Mutating an antibody Fv against a bacterial DUF3630 protein

The starting design is an antibody Fv with no well-defined position on its target, a bacterial DUF3630 family protein. All structures and binding effects here are computed estimates that experiments would have to confirm. Residues are numbered sequentially along each chain, not by an antibody scheme.

Target: MYVELEVDQEFAAICKQIKEENKSEAEWRLIESDSMFQTENYEGGFDATEMEFCFSYYDAAGREYWFQLPLAQVQEIAAGKSLKLYLREAEK

Starting design: VH: QVQLQQSGSELVRPGASVKLSCKASGYSLTLQFIHWVKQRPGQGLEWIGTIFAFNGKTYYDEKFKNKATLTVDTSSSTAFMQLSSLTSEDSAVYFCTRRRLAPPGFKRYLYWGQGTLVTVSA VL: QAVVTQESALTTSPGETVTLTCRSSTGAVADRYSVNWVQEKPDHFFTGLIGDTNYRLPGVPARFSGSLIGHKAALTITGAQTEDESVYFCALALKLLIVFGGGTKLTVL

A model of the two together, with the target as the first chain:
């Protein structure tokens, strides 16, 4: 089951920073466990097993949700495309 | 791989100031929270404060609000902590630390710098 | 602010199983926090052991495990060794702050 979230300015800033690093997926793979991007409500990094960026979103109640995006979608969001995120509730 | 490399030991006199550094290597500090921690033998660990490197916003424990000043230089990927008006109570090891995300499974854990010893000698 | 409480000291023997606990004054430790366990090594080195309650960090010996026991976090050492004699800290981490327990001194005799 997924929760939908519109891309906001906070998450777009993460995507812009990732794009400015100007790294390929292969280069991101080399820094997997250390590629951490954090804002007030988001955090994430590159998952070399899935070859995608993995993120947490925290809602106002503090509930954690997970979503994943390939590098290409991160770049689209950084370029200003309006996308929906499909979040799943974090398993505890 | 990202590492947190802290500056070397400091021997300083009472009343002086010292500025400690914490350099991230491997990628930019821009979207990270860096925490600073004090460790005195027998006194445990104390959280000093946190800085968000993107905008320089700082959060301090009340005990350290007039002792520590956190800054960041994003161009060098280095976080700094200045300790002012040093006394013997400030003799300690100081750590920088950050949260890391461990895919798969989105596990979060603290990653620690190696620590900097500050000795305040009368 | 939450107060994080750990046993001040525990004594065990080589080969025994020992459990260290960590509790918060404000309720269940895992509900709001990333629960971390760290070991103080000689010469003021810290070694991370456990993150996010039960995630054993790479390179940490399998005898170390993390769990929840009710509303507390627990660090269990199964088959303690003499080199495990040290101080263990519970750290409850949020994005903006960390709350430390007072540390447990483990003696292995």
């Amino acid at each position: 089951m997924y929760v939908e979230l519109e891309v906001d300015q906070e998450f777009a800033a993460i995507c812009k920073q990732i794009k400015e690093e100007n790294k390929s997926e292969a280069e991101w793979r080399l820094i997997e466990s250390d590629s951490m991007f954090q804002t007030e409500n988001y955090e994430g990094g590159f998952d070399a097993t899935e070859m995608e960026f993995c993120f947490s979103y925290y809602d106002a109640a503090g509930r954690e949700y997970w979503f994943q995006l390939p590098l290409a979608q991160v770049q689209e969001i950084a370029a200003g495309k309006s996308l929906k995120l499909y979040l799943r509730e974090a398993e505890k | 791989q990202v590492q947190l490399q802290q500056s070397g030991s400091e021997l300083v006199r009472p009343g002086a100031s010292v500025k400690l550094s914490c350099k991230a290597s491997g990628y930019s500090l821009t979207l990270q929270f860096i925490h600073w921690v004090k460790q005195r033998p027998g006194q445990g660990l104390e959280w000093i404060g946190t800085i968000f490197a993107f905008n320089g916003k700082t959060y301090y424990d009340e005990k350290f609000k007039n002792k520590a000043t956190l800054t960041v230089d994003t161009s060098s990927s280095t976080a700094f902590m200045q300790l002012s008006s040093l006394t013997s109570e400030d003799s300690a090891v100081y750590f920088c630390t950050r949260r890391r995300l461990a895919p798969p499974g989105f596990k979060r854990y603290l990653y620690w710098g190696q620590g900097t010893l500050v000795t305040v000698s009368a | 602010q939450a107060v994080v409480t750990q046993e001040s000291a525990l004594t065990t023997s080589p080969g025994e199983t020992v459990t260290l606990t960590c509790r918060s004054s404000t309720g269940a430790v895992a509900d709001r926090y990333s629960v971390n366990w760290v070991q103080e090594k000689p010469d003021h080195f810290f070694t991370g052991l456990i993150g996010d309650t039960n995630y054993r960090l790479p390179g940490v010996p399998a005898r170390f495990s993390g769990s929840l026991i009710g509303h507390k976090a627990a660090l269990t050492i199964t088959g303690a060794q003499t080199e495990d004699e040290s101080v263990y800290f519970c750290a409850l981490a949020l994005k903006l702050l960390i709350v430390f327990g007072g540390g447990t001194k483990l003696t292995v005799l």

Q: Do heavy Arg100Gln and Leu101His in CDR-H3, with light Lys95Leu in CDR-L3, impair binding?

A: Yes, predicted binding is impaired. Two positive charges are removed, but neither design docks reliably, so contacts cannot explain the loss.

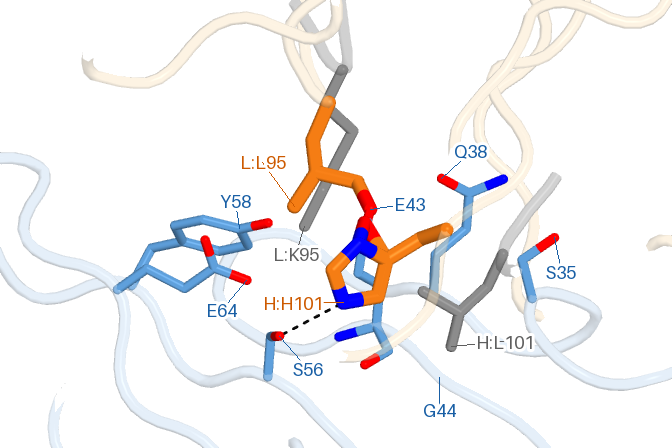
Heavy Leu101His and light Lys95Leu near target Gln38 and Glu43, with old side chains gray, new ones orange and target residues blue. Dashes in these pictures mark polar contacts in a single prediction; only those that persist from model to model count as bonds in the text.

Q: Any binding penalty from heavy Arg99Leu, which swaps a CDR-H3 charge for a hydrophobic side chain?

A: Yes, a predicted penalty. There is still no dependable interface to interpret.

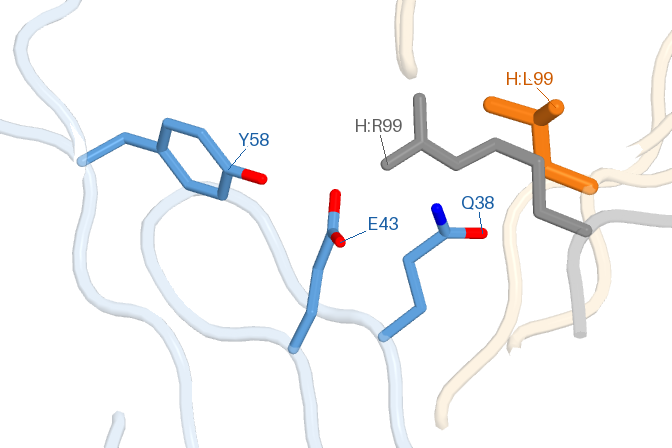
Heavy Arg99Leu with target Gln38, Glu43 and Tyr58.

Q: What does light Lys95Pro, which puts a rigid ring in CDR-L3, do to target engagement?

A: Essentially no change is predicted. Placement remains uncertain, and the starting design stays.

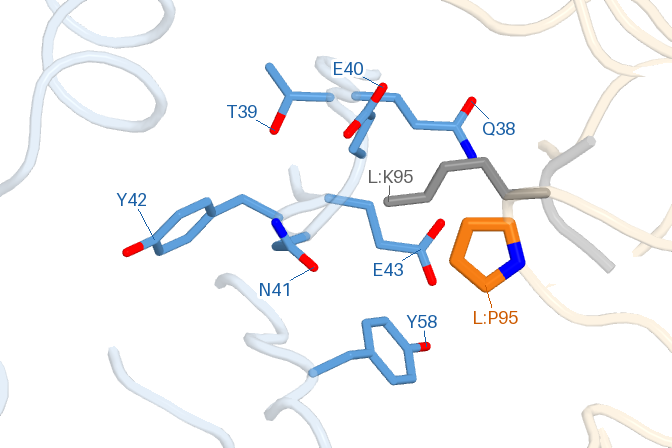
Light Lys95Pro beside target Gln38 through Glu43.

Q: Does heavy Leu101Phe in CDR-H3 impair binding?

A: No, it improves predicted binding and becomes the best design so far. The Fv now settles into place, with heavy Phe101 against target Met36, Gly45 and Cys54. Glycine has no side chain, so this strand surface probably leaves room that a broad ring fills better than leucine.

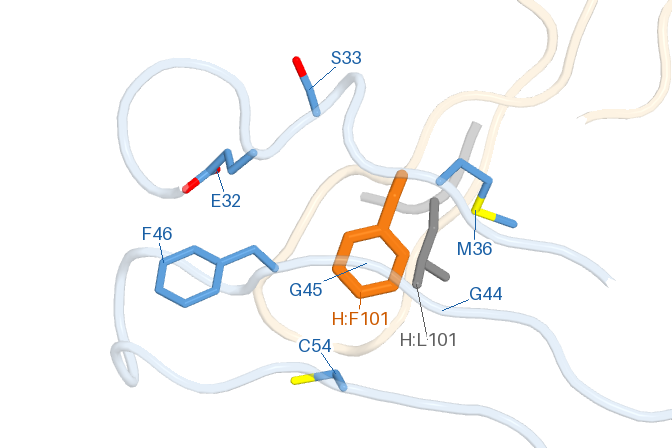
Heavy Leu101Phe with target Met36, Gly45 and Cys54.

Q: Any binding penalty from heavy Leu31Met, Phe101Ile and Arg108Glu? Heavy Leu31, in CDR-H1, touches target Ile14, Gln17 and Phe37 and shares a backbone hydrogen bond with Gln38. Heavy Phe101 covers the patch just described, while heavy Arg108 forms salt bridges with target Glu43 and Glu64 and a hydrogen bond to Tyr58.

A: Yes, a penalty is predicted, and docking turns uncertain. Losing the ring or putting an acid beside two target glutamates could each be responsible.

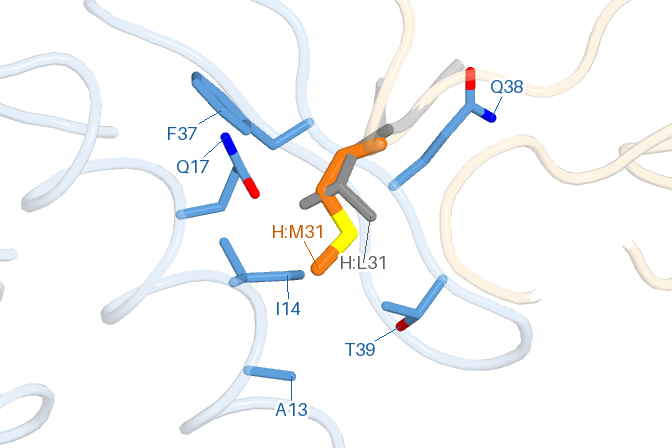
Heavy Leu31Met with target Ile14, Gln17 and Phe37.

Q: How do heavy Tyr27Asp, Arg99Leu and Pro104Arg affect engagement? The CDR-H1 tyrosine rests against target Trp28, Ile31, Asp34, Ser35 and Phe37. In CDR-H3, the arginine pairs with target Glu43 and the proline grazes target Asp47.

A: Much stronger engagement is predicted, and all three are kept. Heavy Arg104 lies against target Asp47 and Thr49, while heavy Asp27 and Leu99 only brush target Met36 and Gln38, respectively. A backbone hydrogen bond between heavy Phe33 and target Gln38 disappears. A positive charge near target Asp47 plausibly helps, though the credit cannot be divided. Heavy Arg99Leu was unfavorable alone, so either its context matters or its partners outweigh it.

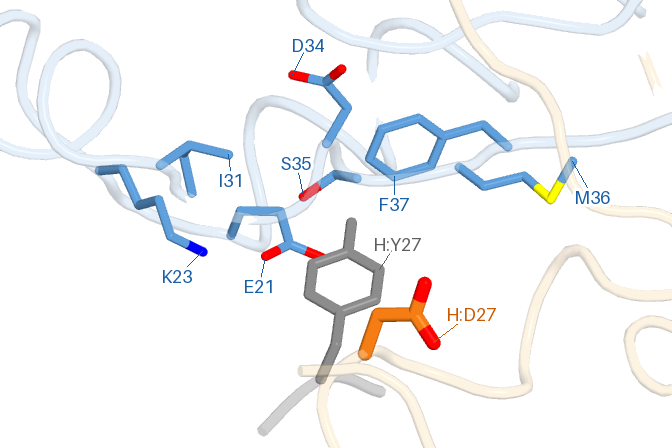
Heavy Tyr27Asp with target Asp34, Met36 and Phe37.

Q: Does heavy Gly105Pro impair binding? This CDR-H3 glycine just reaches target Trp66.

A: Yes, predicted binding is severely impaired. Proline makes no lasting contact, and heavy Phe106 leaves target Phe55, although heavy Phe33 regains its hydrogen bond. The loop may need a backbone shape that glycine allows and proline forbids.

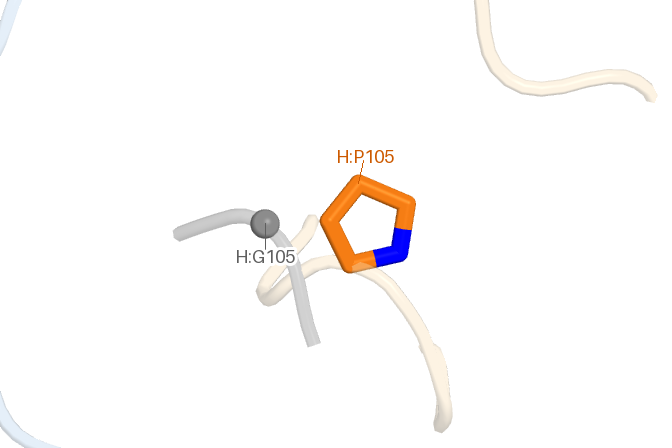
Heavy Gly105Pro, with no target residue close enough to draw.

Q: Any binding penalty from heavy Arg98Ile, at a CDR-H3 position that grazes target Met36?

A: Yes, a computed penalty. Isoleucine has no stable contact, and heavy Arg104 stops packing against target Asp47. Light Lys95 shifts its packing from target Gln38 to Glu43, and heavy Ser28 gains a hydrogen bond to target Glu21. A branched side chain at the loop's base may disturb how the Fv sits.

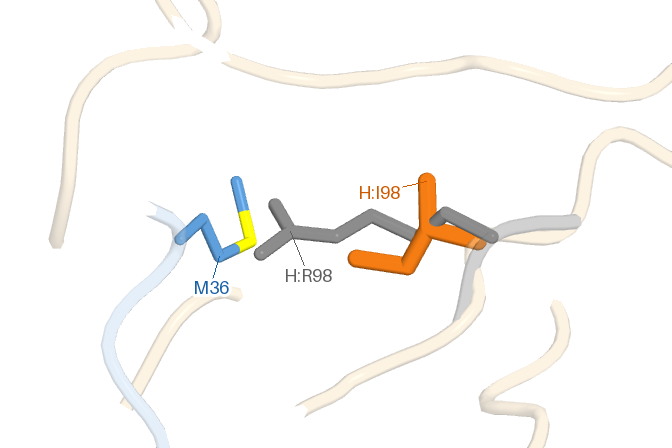
Heavy Arg98Ile with target Met36.

Q: What follows for engagement from heavy Arg104Tyr, where the arginine meets target Asp47 and Thr49?

A: Far weaker engagement is expected, with no reliable placement. Tyrosine offers bulk but no positive charge, which probably matters beside an aspartate.

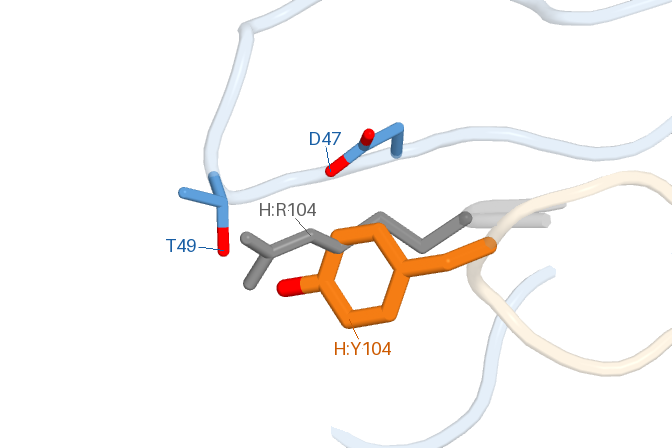
Heavy Arg104Tyr overlaid on the earlier design's pose, with target Asp47 and Thr49.

Q: Do heavy Leu99Trp and light Lys95Phe impair binding? The leucine skims target Gln38. The lysine rests on that same residue and hydrogen bonds to the backbone of target Thr39, Glu40 and Tyr42.

A: Yes, modelled binding falls sharply and the complex becomes ill-defined. Phenylalanine cannot supply those hydrogen bonds, and tryptophan may crowd the site, but their effects are not separated.

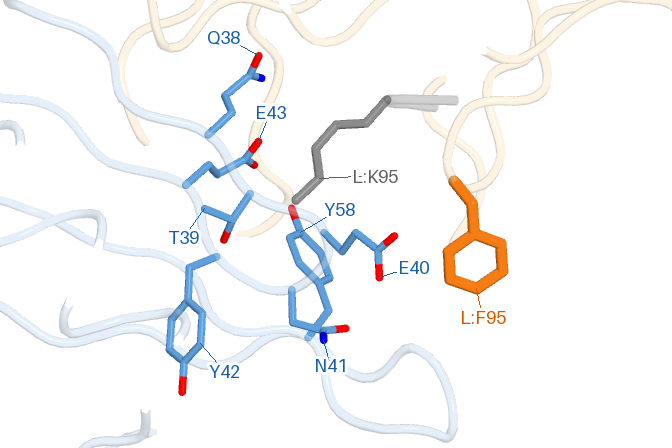
Light Lys95Phe overlaid on the earlier design's pose, with target Gln38 through Glu43.

Q: Any binding penalty from heavy Ser28Glu and Arg98Gln? The CDR-H1 serine lightly touches target Gln17 and Glu21, and the arginine grazes target Met36.

A: None; it's a predicted bonus, and both join the best design so far. Heavy Gln98 nestles against target Met36, while heavy Glu28 has no persistent contact. Glutamine, unbranched near the backbone, may fit where isoleucine did not, though either mutation could account for the gain.

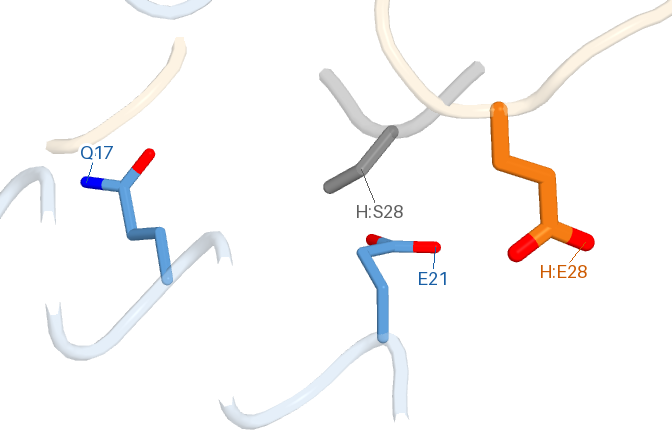
Heavy Ser28Glu with target Gln17 and Glu21.

Q: What does heavy Arg104Asn mean for engagement? Besides packing, the arginine now makes a salt bridge to target Asp47 and a hydrogen bond to target Thr49.

A: Much weaker engagement is predicted, without a clear docking position. Asparagine can hydrogen bond, but probably lacks the charge and reach to substitute.

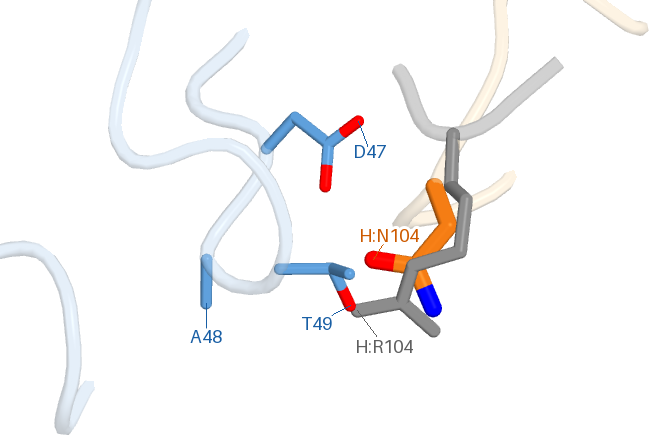
Heavy Arg104Asn overlaid on the earlier design's pose, with target Asp47 through Thr49.

Q: Do heavy Leu29Ala, Phe101Val and Phe106Leu impair binding? Heavy Leu29, in CDR-H1, has no regular target contact. In CDR-H3, Phe101 now sits on target Glu43, Gly44 and Cys54, and heavy Phe106 on target Cys54, Phe55, Trp66 and Gln68.

A: Yes, predicted binding suffers greatly, and the Fv no longer settles. Removing both rings likely leaves the target's strands poorly covered, though no single mutation can be blamed.

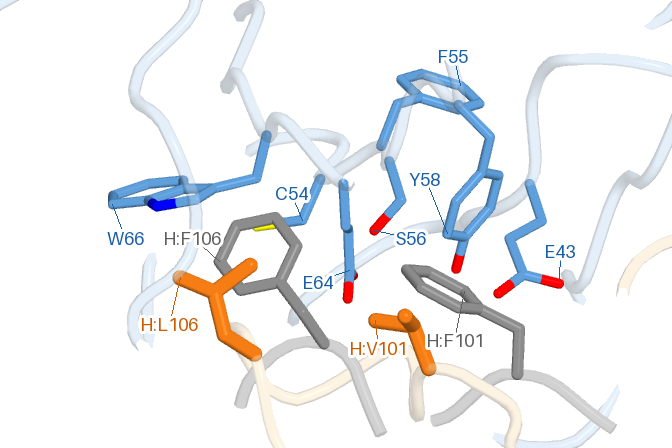
Heavy Phe106Leu and Phe101Val with target Cys54, Phe55 and Trp66.

Q: Any binding penalty from heavy Leu29Arg, Phe101Leu and Arg104Ile? The old leucine has no steady partner on the target, the ring covers target Glu43, Gly44 and Cys54, and the old arginine holds target Asp47 and Thr49.

A: Yes, a large predicted penalty, with no trustworthy placement. Giving up the ring and salt bridge together is a plausible cause, and the new CDR-H1 charge may contribute.

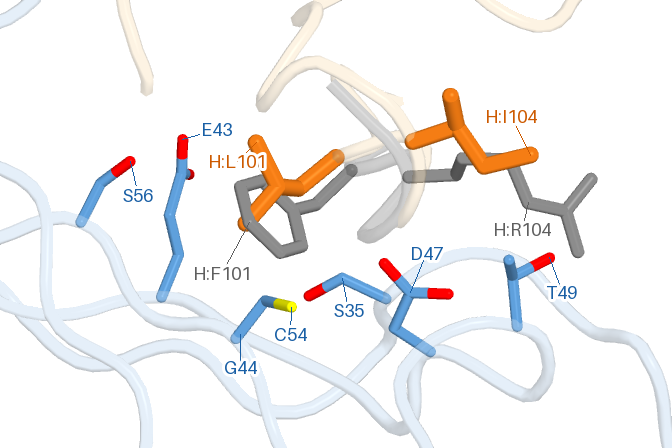
Heavy Phe101Leu and Arg104Ile with target Gly44, Asp47 and Cys54.

Q: How does light Lys95Ser affect engagement? The lysine retains its contact with target Gln38 and its hydrogen bonds to the target backbone, and now also forms a salt bridge with target Glu43.

A: Far weaker engagement is computed, and docking becomes unreliable. Short, neutral serine probably cannot sustain that network. Proline may have been tolerated here earlier because the starting design had no settled interface to lose.

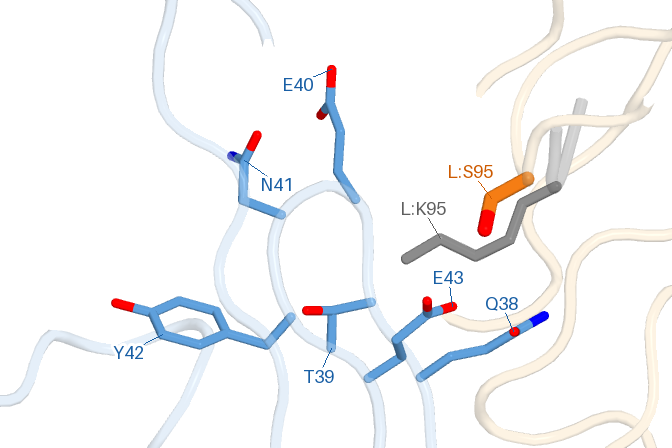
Light Lys95Ser with target Gln38 through Glu43.

Q: Does heavy Pro103Lys impair binding? This CDR-H3 proline tucks against target Asp34, Gly45, Phe46 and Asp47.

A: Yes, predicted binding drops steeply, leaving no defined arrangement. Despite the nearby acids, proline's compact shape and rigidity seem to matter more than an added positive charge.

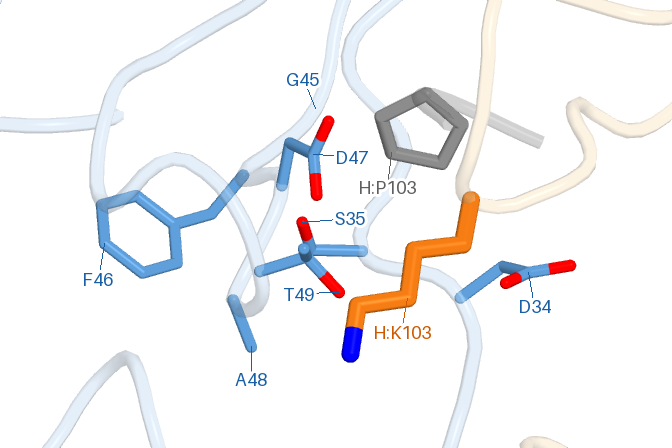
Heavy Pro103Lys overlaid on the earlier design's pose, with target Asp34, Phe46 and Asp47.

Q: Any binding penalty from heavy Arg104Gln, at the contact with target Asp47 and Thr49?

A: Yes, a large one is predicted, and the Fv's position is unresolved. Glutamine reaches farther than asparagine yet also falls short, suggesting that neutral polar groups cannot replace arginine's charged tip.

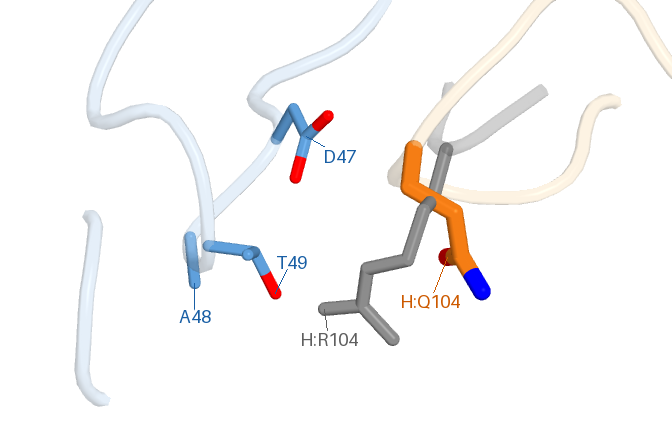
Heavy Arg104Gln overlaid on the earlier design's pose, with target Asp47 through Thr49.

Q: What is the consequence for engagement of heavy Phe101Leu alone, where the ring lies on target Glu43, Gly44 and Cys54?

A: Much weaker engagement is predicted, and docking is again uncertain. Even with the other retained mutations, the original leucine apparently cannot cover this surface as a flat ring does.

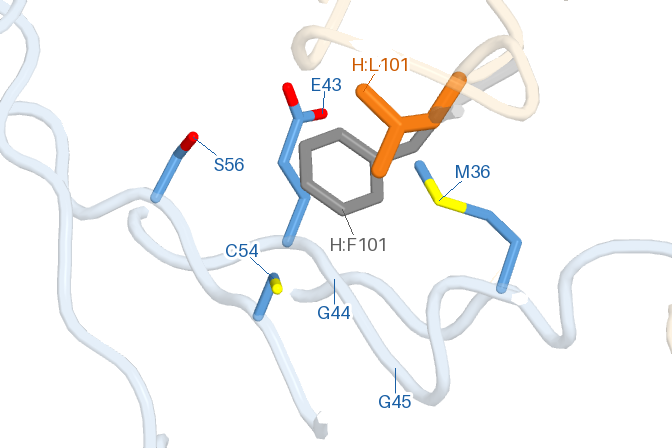
Heavy Phe101Leu with target Glu43, Gly44 and Cys54.

The best design overall carries heavy Tyr27Asp, Ser28Glu, Arg98Gln, Arg99Leu, Leu101Phe and Pro104Arg. It has a confidently modelled interface and is predicted to bind far better than the start.

Final design: VH: QVQLQQSGSELVRPGASVKLSCKASGDELTLQFIHWVKQRPGQGLEWIGTIFAFNGKTYYDEKFKNKATLTVDTSSSTAFMQLSSLTSEDSAVYFCTQLRFAPRGFKRYLYWGQGTLVTVSA VL: QAVVTQESALTTSPGETVTLTCRSSTGAVADRYSVNWVQEKPDHFFTGLIGDTNYRLPGVPARFSGSLIGHKAALTITGAQTEDESVYFCALALKLLIVFGGGTKLTVL

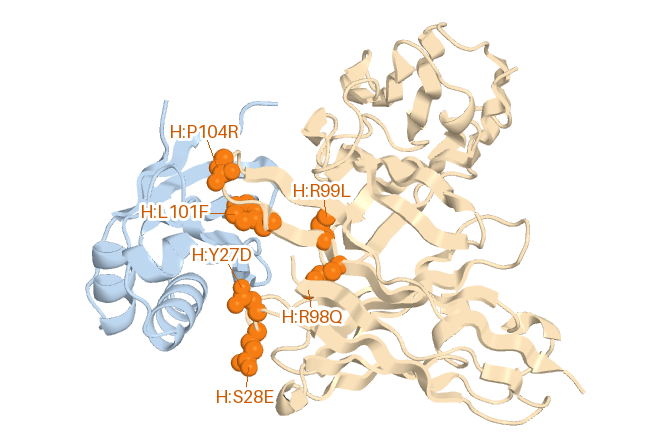
The final complex, with the target pale blue, the binder pale orange and side chains that differ from the start as orange spheres.

Against this target, the predictions favor a CDR-H3 that lays aromatic rings across the strands: heavy Phe101 by target Gly44 and Cys54 and, on less direct evidence, heavy Phe106 by target Phe55 and Trp66. Around them belong long, positive side chains, with heavy Arg104 at target Asp47 and light Lys95 at target Glu43 and the neighboring backbone. Heavy Arg108 at target Tyr58 and heavy Gln98 at target Met36 appear to lend support, though neither role is isolated.

The predictions argue against shrinking the rings, neutralizing those charges, putting isoleucine at heavy position 98, or disturbing heavy Pro103 and Gly105, which probably shape the loop that presents most of these side chains.